Redesigning a minibinder against a phage protein

The target was a phage protein, or possibly one domain of it: MDVLQQTEHFFMNVLPVATPIVVAWLGYKMPKKTKEETDKIVSELTDVKKQIEDVQTTAKDSNSKIDEVQEKLKVHDEAHLNTMKLRLDRDMRRAIRRGFTSKDEFSLVESLHKSYKALGGNGYIDRLFNDFGKLEIKEDILVDD

The starting binder had 69 residues, arranged in three helices: SDYLDKLIKEIEDKIESEEDPKDKEIDIALLNFIRTLKDIQESKSSKAVESGVQSAERNADNLISAPKS

Co-folded model of the target and the binder:
Amino acid sequence: MDVLQQTEHFFMNVLPVATPIVVAWLGYKMPKKTKEETDKIVSELTDVKKQIEDVQTTAKDSNSKIDEVQEKLKVHDEAHLNTMKLRLDRDMRRAIRRGFTSKDEFSLVESLHKSYKALGGNGYIDRLFNDFGKLEIKEDILVDD
Amino acid sequence: SDYLDKLIKEIEDKIESEEDPKDKEIDIALLNFIRTLKDIQESKSSKAVESGVQSAERNADNLISAPKS
Repeated sequence: MDVLQQTEHFFMNVLPVATPIVVAWLGYKMPKKTKEETDKIVSELTDVKKQIEDVQTTAKDSNSKIDEVQEKLKVHDEAHLNTMKLRLDRDMRRAIRRGFTSKDEFSLVESLHKSYKALGGNGYIDRLFNDFGKLEIKEDILVDD
Repeated sequence: SDYLDKLIKEIEDKIESEEDPKDKEIDIALLNFIRTLKDIQESKSSKAVESGVQSAERNADNLISAPKS
């Protein structure tokens, strides 16, 4: 439950019921309280309400900033997808034209394709990767002397 | 605040002198609600206010549902 939902529930459903009970309690249990003292209780409830309202305002501002960041991330994701698409397309088509791949090349392409899919990449690159995955893997030198 | 501290003390003194268990239960529920209001007022972070609102809601529910004779 987020802060805005919780504080709205408290304002709309809890305070309107609890406030008259507090006032009734004061009138019943402490009938000698002055009007000044009763007014101070209302003032204290108002101060608490204002503090909760400040939290609501901060939460709304934070949500707006989160929305802004999410939009920027969407643009960055699209840019990354386009870059990954270009690299995957070039590298896979080159390997398919060659007729084989290496263990290193396969691992790098597979890793990049996985990232592309995680960012929401589409089916064209997937079809190309299926064709790439059919290629013979020729021995690659991965060992350091 | 100083006033909520004073009110809390007055309620505590009232409870100490009460003989009827039902009245005592009602006054304890009120005391707990006022304490949570004070905690909210003194909170210095949004997380503390969130926690205080949850406690205030629980204590208000207890106050509303307290038995009466």

The site was largely helical. Binder helix 1 lay along target residues from Trp25 to Glu44, helix 2 met target Ala18, Val22, Trp25, Lys29, Val48 and Ile52, and helix 3 touched the target's stretch from Val3 to Ile21, along with its Ile52 and Val55.

Every structure and binding outcome described here was computed, not measured. Each mutant was compared with the parent sequence, meaning the best design up to that point. Residues belong to the binder unless identified as the target's.

1. E57D and L63F altered helix 3, where Glu57 hydrogen-bonded to target His9 and touched target Val14, and Leu63 rested on target Ile21. Predicted binding was reduced, and neither substitution was kept. The mutant could not be placed reliably on the target, leaving it unclear whether the shorter acid, the bulkier ring or both were responsible.

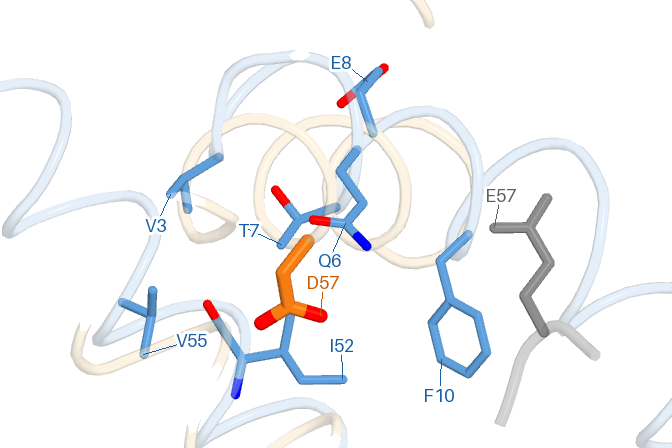
E57D laid onto the parent's pose near target Gln6, Thr7 and Phe10, with the old side chain gray, the new one orange and target residues blue. Throughout, dashed lines are the polar contacts of just the one model drawn; the text counts only contacts that most of the models share.

2. Y3F, K14M and P67A came together. Tyr3 lay against target Lys40 and Glu44, Lys14 touched target Lys29 and hydrogen-bonded to its backbone, and Pro67 had no steady partner. Predicted affinity increased, and this mutant became the parent sequence. Phe3 additionally reached target Ile41, Met14 lay against target Lys29 and Met30, and Ala67 met target Ile21, while packing around target Trp25 rearranged. Added nonpolar contact probably helped, though no single substitution could be credited.

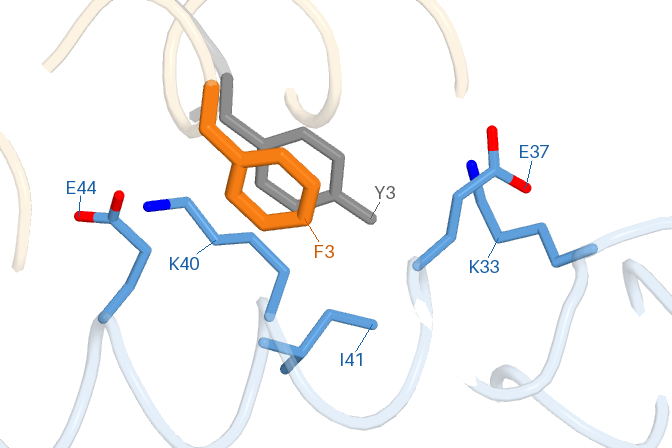
Y3F with target Lys40, Ile41 and Glu44.

3. Q41L replaced a helix 2 glutamine that hydrogen-bonded to target Glu44, touched target Val48 and made a backbone hydrogen bond with target Gln51. Predicted binding was essentially unchanged, so Gln41 stayed. The leucine settled against target Gln51 and Ile52, while Ser1 and Leu4 lost contact with target Glu44. New packing may have roughly offset the lost hydrogen bonds.

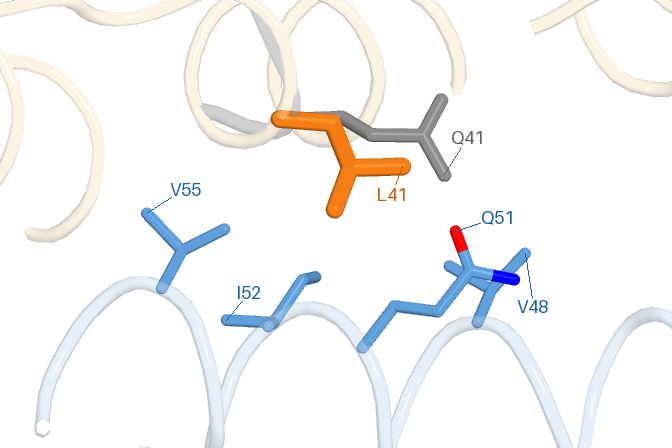
Q41L near target Val48, Gln51 and Ile52, with the old binder laid onto the new pose.

4. D27L changed a helix 2 aspartate that hydrogen-bonded to target Trp25 and formed a salt bridge with target Lys29. The substitution was computed to be strongly unfavorable and was discarded. No dependable bound arrangement emerged. Leucine can make neither interaction, which suggested that this spot needed a polar partner.

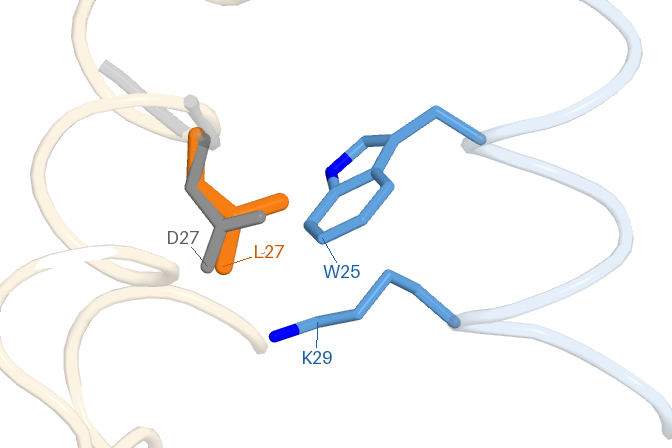
D27L laid onto the parent's pose beside target Trp25 and Lys29.

5. D27E lengthened that same partner of target Trp25 and Lys29, while I40F replaced a helix 2 isoleucine that sat against target Val48 and Ile52 and made a backbone hydrogen bond with target Gln51. Predicted affinity decreased sharply, and the parent sequence stood. The modelled complex was too uncertain to interpret. A displaced carboxylate and an oversized ring were both plausible causes.

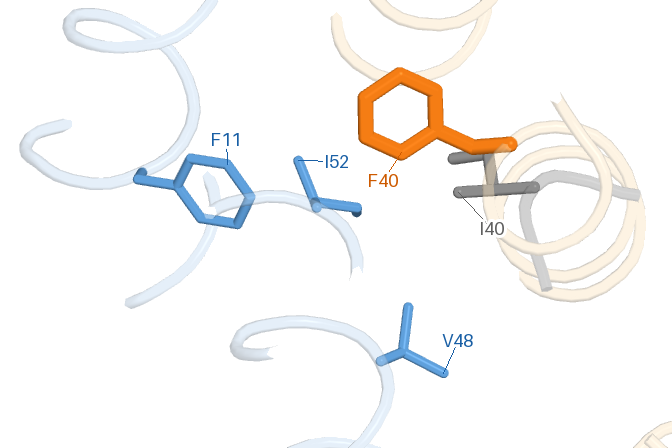
I40F among target Phe11, Val48 and Ile52.

6. S1D put an acid at the binder's amino terminus, where serine hydrogen-bonded to target Glu44. Predicted affinity stayed about level, and Ser1 was retained. Asp1 found no lasting partner, so the original hydrogen bond, at a presumably mobile chain end, probably contributed little.

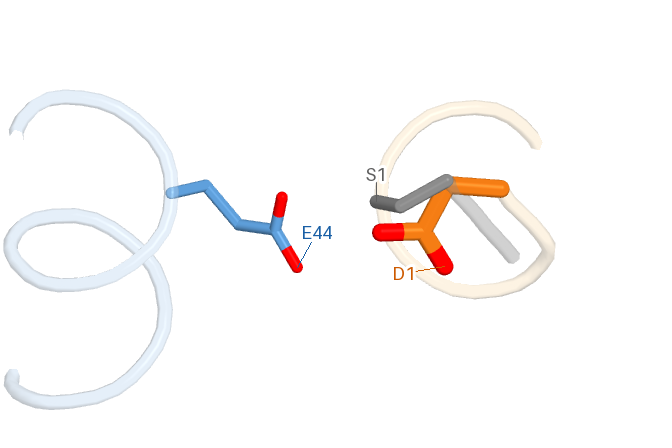
S1D beside target Glu44.

7. E18D shortened a loop glutamate that formed a salt bridge with target Lys29. The substitution was computed to be neutral and was not adopted. Asp18 made the same salt bridge, perhaps because the loop and the long lysine side chain could adjust to its shorter reach.

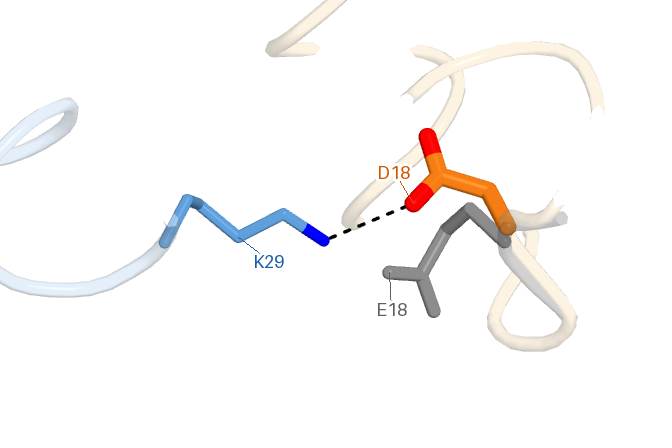
E18D with target Lys29.

8. E50V replaced a helix 3 glutamate lying against target Val3. Predicted binding improved, and Val50 entered the parent sequence. It still touched target Val3, and Val53 gained contact with target Thr7, although some contacts elsewhere lapsed. A nonpolar neighbor likely suited the target's valine better than a charged group, which is costly to shield from water.

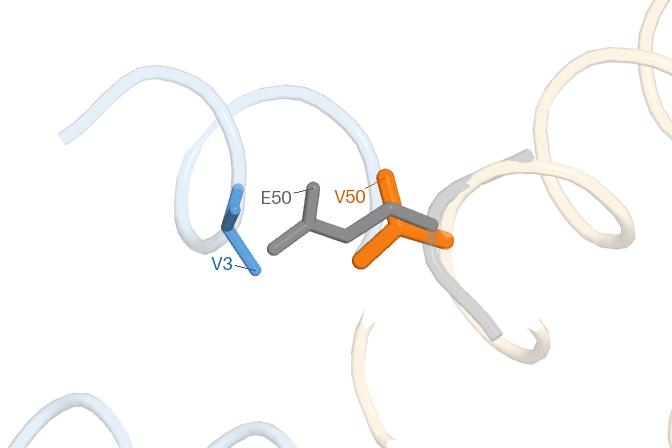
E50V next to target Val3.

9. F33Y and Q54V were paired. Phe33, in helix 2, contacted target Phe10, Ala18 and Val22, and Gln54, in helix 3, leaned on target Gln6. The pair was computed to be favorable and was carried forward. Tyr33 kept target Ala18 and Val22, Val54 only grazed target Gln6, and Ile40 and Val49 picked up target Ile52. The local contacts did not explain the gain, which may have reflected better seating overall.

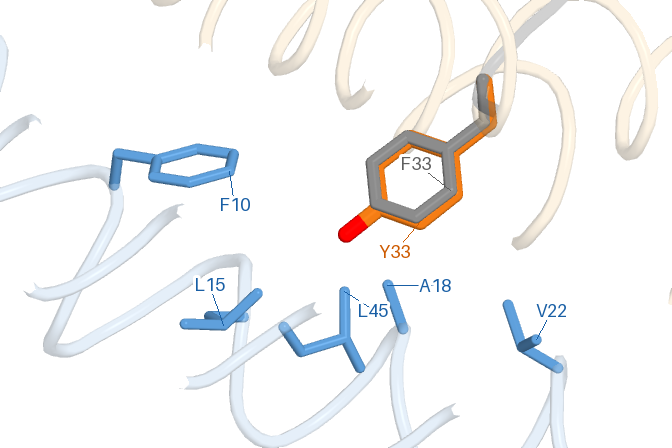
F33Y among target Phe10, Ala18 and Val22.

10. E10W, L30W and E57V affected every helix. Glu10 formed a salt bridge with target Lys33, Leu30 nestled against target Val22 and Leu26, and Glu57 hydrogen-bonded to target His9 and touched target Val14. Predicted binding was greatly reduced, and all were dropped. With no credible complex to inspect, lost polar interactions could not be separated from possible crowding by the tryptophans.

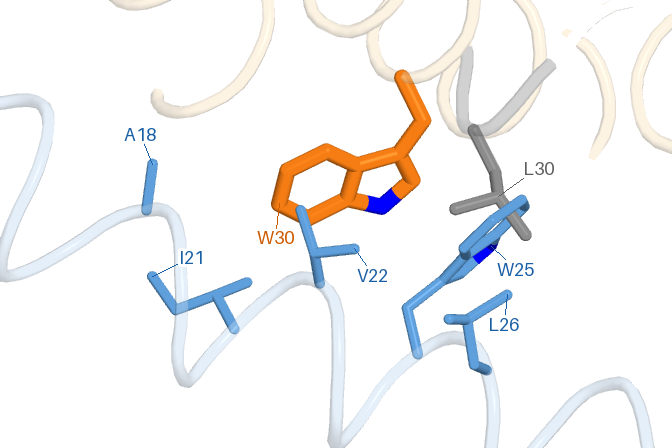
L30W with target Val22, Trp25 and Leu26.

11. I40Y, on its own, replaced the isoleucine facing target Val48 and Ile52. Predicted affinity decreased steeply, so Ile40 remained. Tyrosine touched the same residues, but the hydrogen bond from Gln41 to target Glu44 disappeared, as did the backbone hydrogen bond between Ser43 and target Gln51. The large ring probably fitted this aliphatic patch poorly and disturbed its neighbors.

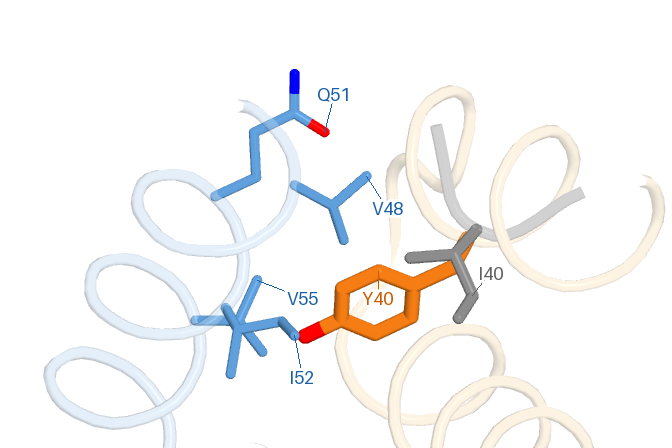
I40Y near target Val48, Gln51 and Ile52.

12. V53A trimmed a helix 3 valine touching target Thr7, Phe10 and Ile52, and D61Q replaced an aspartate in the same helix with no regular target contact. There was no appreciable change in predicted binding, and the parent sequence was kept. Ala53 no longer reached target Phe10, whereas Tyr33 now did, and Gln61 met target Val14. Losses and gains may have cancelled.

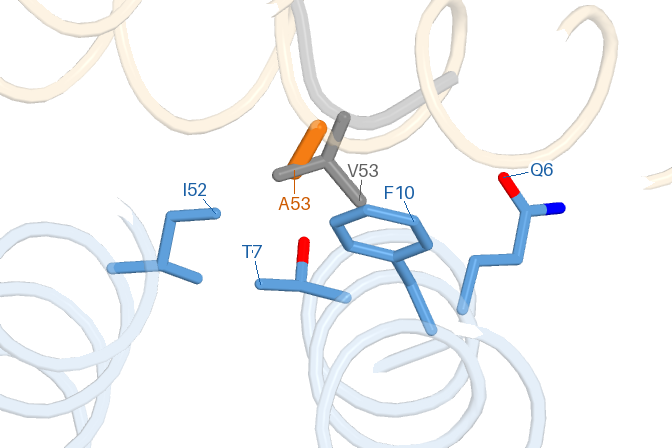
V53A with target Thr7, Phe10 and Ile52.

13. D27Q and L63I changed the aspartate bonded to target Trp25 and Lys29 and the leucine resting on target Ile21. This mutant was computed to be unfavorable and was set aside. Gln27 still hydrogen-bonded to target Trp25 but lacked the salt bridge. Ile63 merely brushed target Ile21 and Val22, and Ile64 lost target Ile21. Either the altered polar contact or looser helix 3 packing could have been responsible.

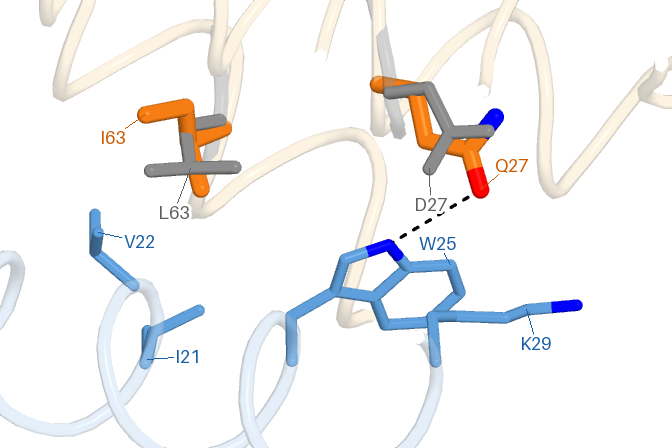
D27Q and L63I with target Ile21, Val22, Trp25 and Lys29.

14. D27E was combined with I34K, both in helix 2. Asp27 engaged target Trp25 and Lys29, while Ile34 only skimmed target Val22. A large decrease in predicted affinity followed, and the mutant was rejected. Its position on the target was unresolved. Glu27 had now appeared in two such mutants, casting suspicion on its extra length, but a lysine near nonpolar surface could also have been costly.

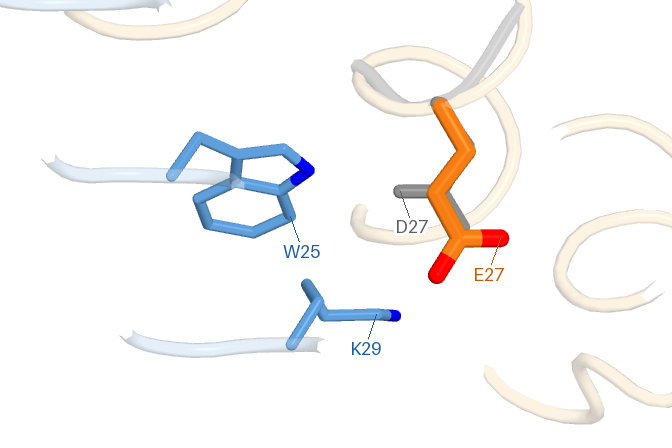
D27E laid onto the parent's pose near target Trp25 and Lys29.

15. E18L, D23A and I40L were made at once. Glu18 and Asp23 both formed salt bridges with target Lys29, Asp23 also touched target Trp25, and Ile40 faced target Val48 and Ile52. Predicted binding was reduced, leaving the parent sequence in place. Leu18 had no steady partner and Ala23 scarcely reached target Lys29, while Leu40 kept its position's contacts and added target Phe10. Removing the acids was a likely cause, though it was not isolated.

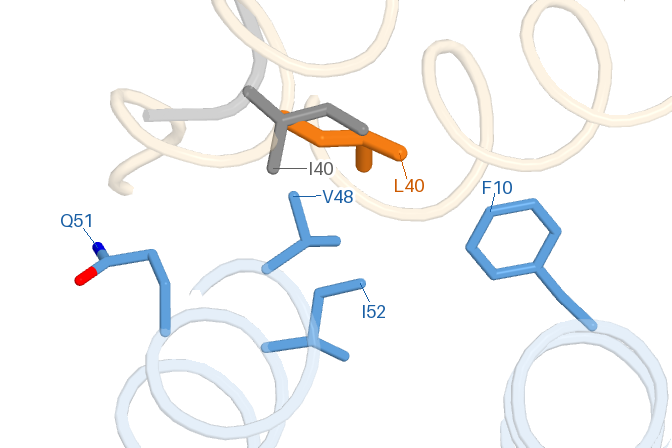
I40L among target Phe10, Val48 and Ile52.

16. I64A cut back an isoleucine late in helix 3 that covered target Val17 and Ile21. Predicted affinity was about the same, and Ile64 was retained. Alanine made only glancing contact with target Ile21, suggesting that the larger side chain's packing was dispensable.

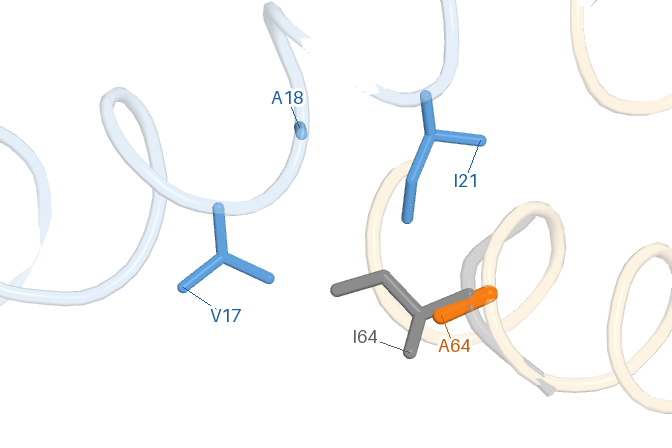
I64A beside target Val17, Ala18 and Ile21.

17. A60G and D61Q altered neighbors in helix 3. Ala60 lightly touched target Val14 and Ala18, and Asp61 had no consistent partner. Predicted affinity increased, and both substitutions joined the parent sequence. Gly60 grazed target Val14, and Gln61 grazed target His9 and Val14, hardly enough to explain the result. A subtle repositioning may have helped: Glu10 gained target Met30, Tyr33 gained target Phe10 and Ile64 gained target Val14, although Asp27 lost its salt bridge.

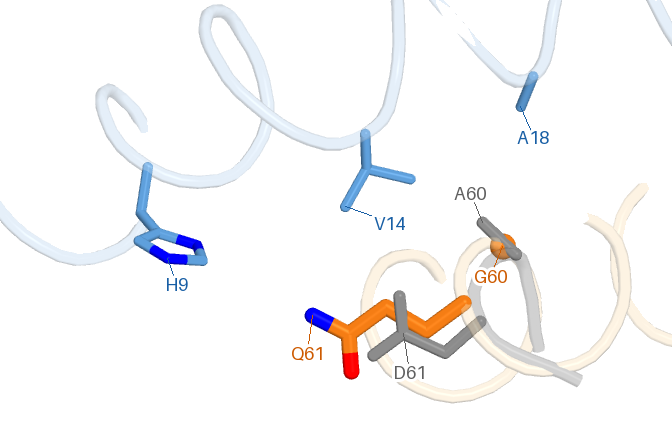
A60G and D61Q with target His9, Val14 and Ala18.

18. V53A and E57D shortened two helix 3 side chains. Val53 touched target Gln6, Thr7, Phe10 and Ile52, while Glu57 hydrogen-bonded to target Gln6 and His9 and contacted target Val14. Predicted binding was effectively unchanged, and neither was adopted. Ala53 kept target Thr7 and Ile52, and Asp57 hydrogen-bonded to target His9 and the backbone of target Phe10, perhaps compensating for lost contacts. This tolerance hinted that L63F had been the liability in mutant 1, though the surrounding sequence differed.

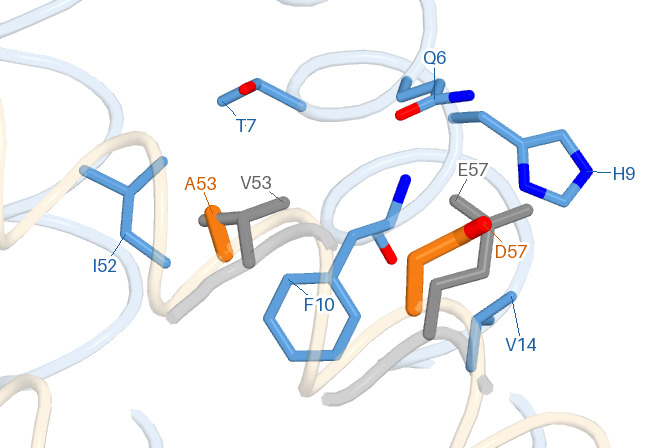
E57D and V53A near target Gln6, Thr7, His9, Phe10 and Ile52.

The best design was mutant 17, carrying Y3F, K14M, F33Y, E50V, Q54V, A60G, D61Q and P67A. Its predicted binding was greatly improved over the start, and its interface was modelled with confidence.

Its sequence was: SDFLDKLIKEIEDMIESEEDPKDKEIDIALLNYIRTLKDIQESKSSKAVVSGVVSAERNGQNLISAAKS

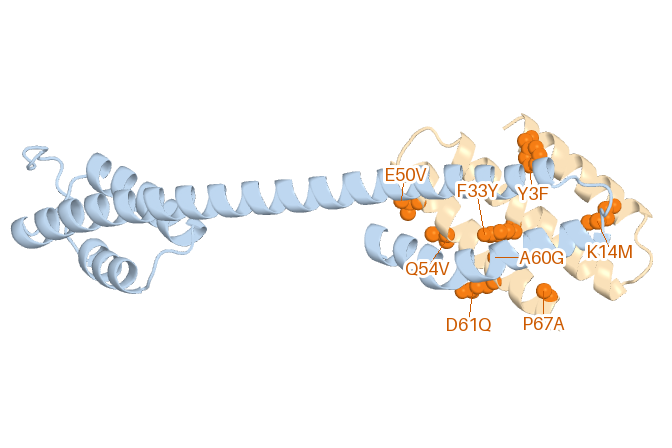
The whole final complex, with the target pale blue, the binder pale orange and side chains that differ from the start as orange spheres.

For this target, the predictions favored broad nonpolar contact from all three helices. In helix 1, that meant Phe3 on target Ile41, Leu7 on target Leu26 and Met14 on target Met30. In helix 2, Leu30 and aromatic Tyr33 covered target Val22, while aliphatic Leu37 and Ile40 covered the patch formed by target Leu45, Val48 and Ile52. Helix 3 offered Val50 to target Val3, Val53 to target Phe10, and Leu63 and Ala67 to target Ile21. Of the adopted substitutions, only E50V was tested alone.

The predictions also favored polar partners in particular places: a short aspartate at position 27 hydrogen-bonding to target Trp25, acids at 18 and 23 around target Lys29, an acid at 10 for target Lys33, and a hydrogen-bonding acid at 57 for target His9. Positions 1, 41, 53 and 64 tolerated the changes tried. The clearest things to avoid were a nonpolar leucine at 27 and an aromatic ring at 40. Evidence from combined substitutions also argued, less directly, against glutamate or glutamine at 27, tryptophans at 10 and 30, lysine at 34 and replacing Leu63.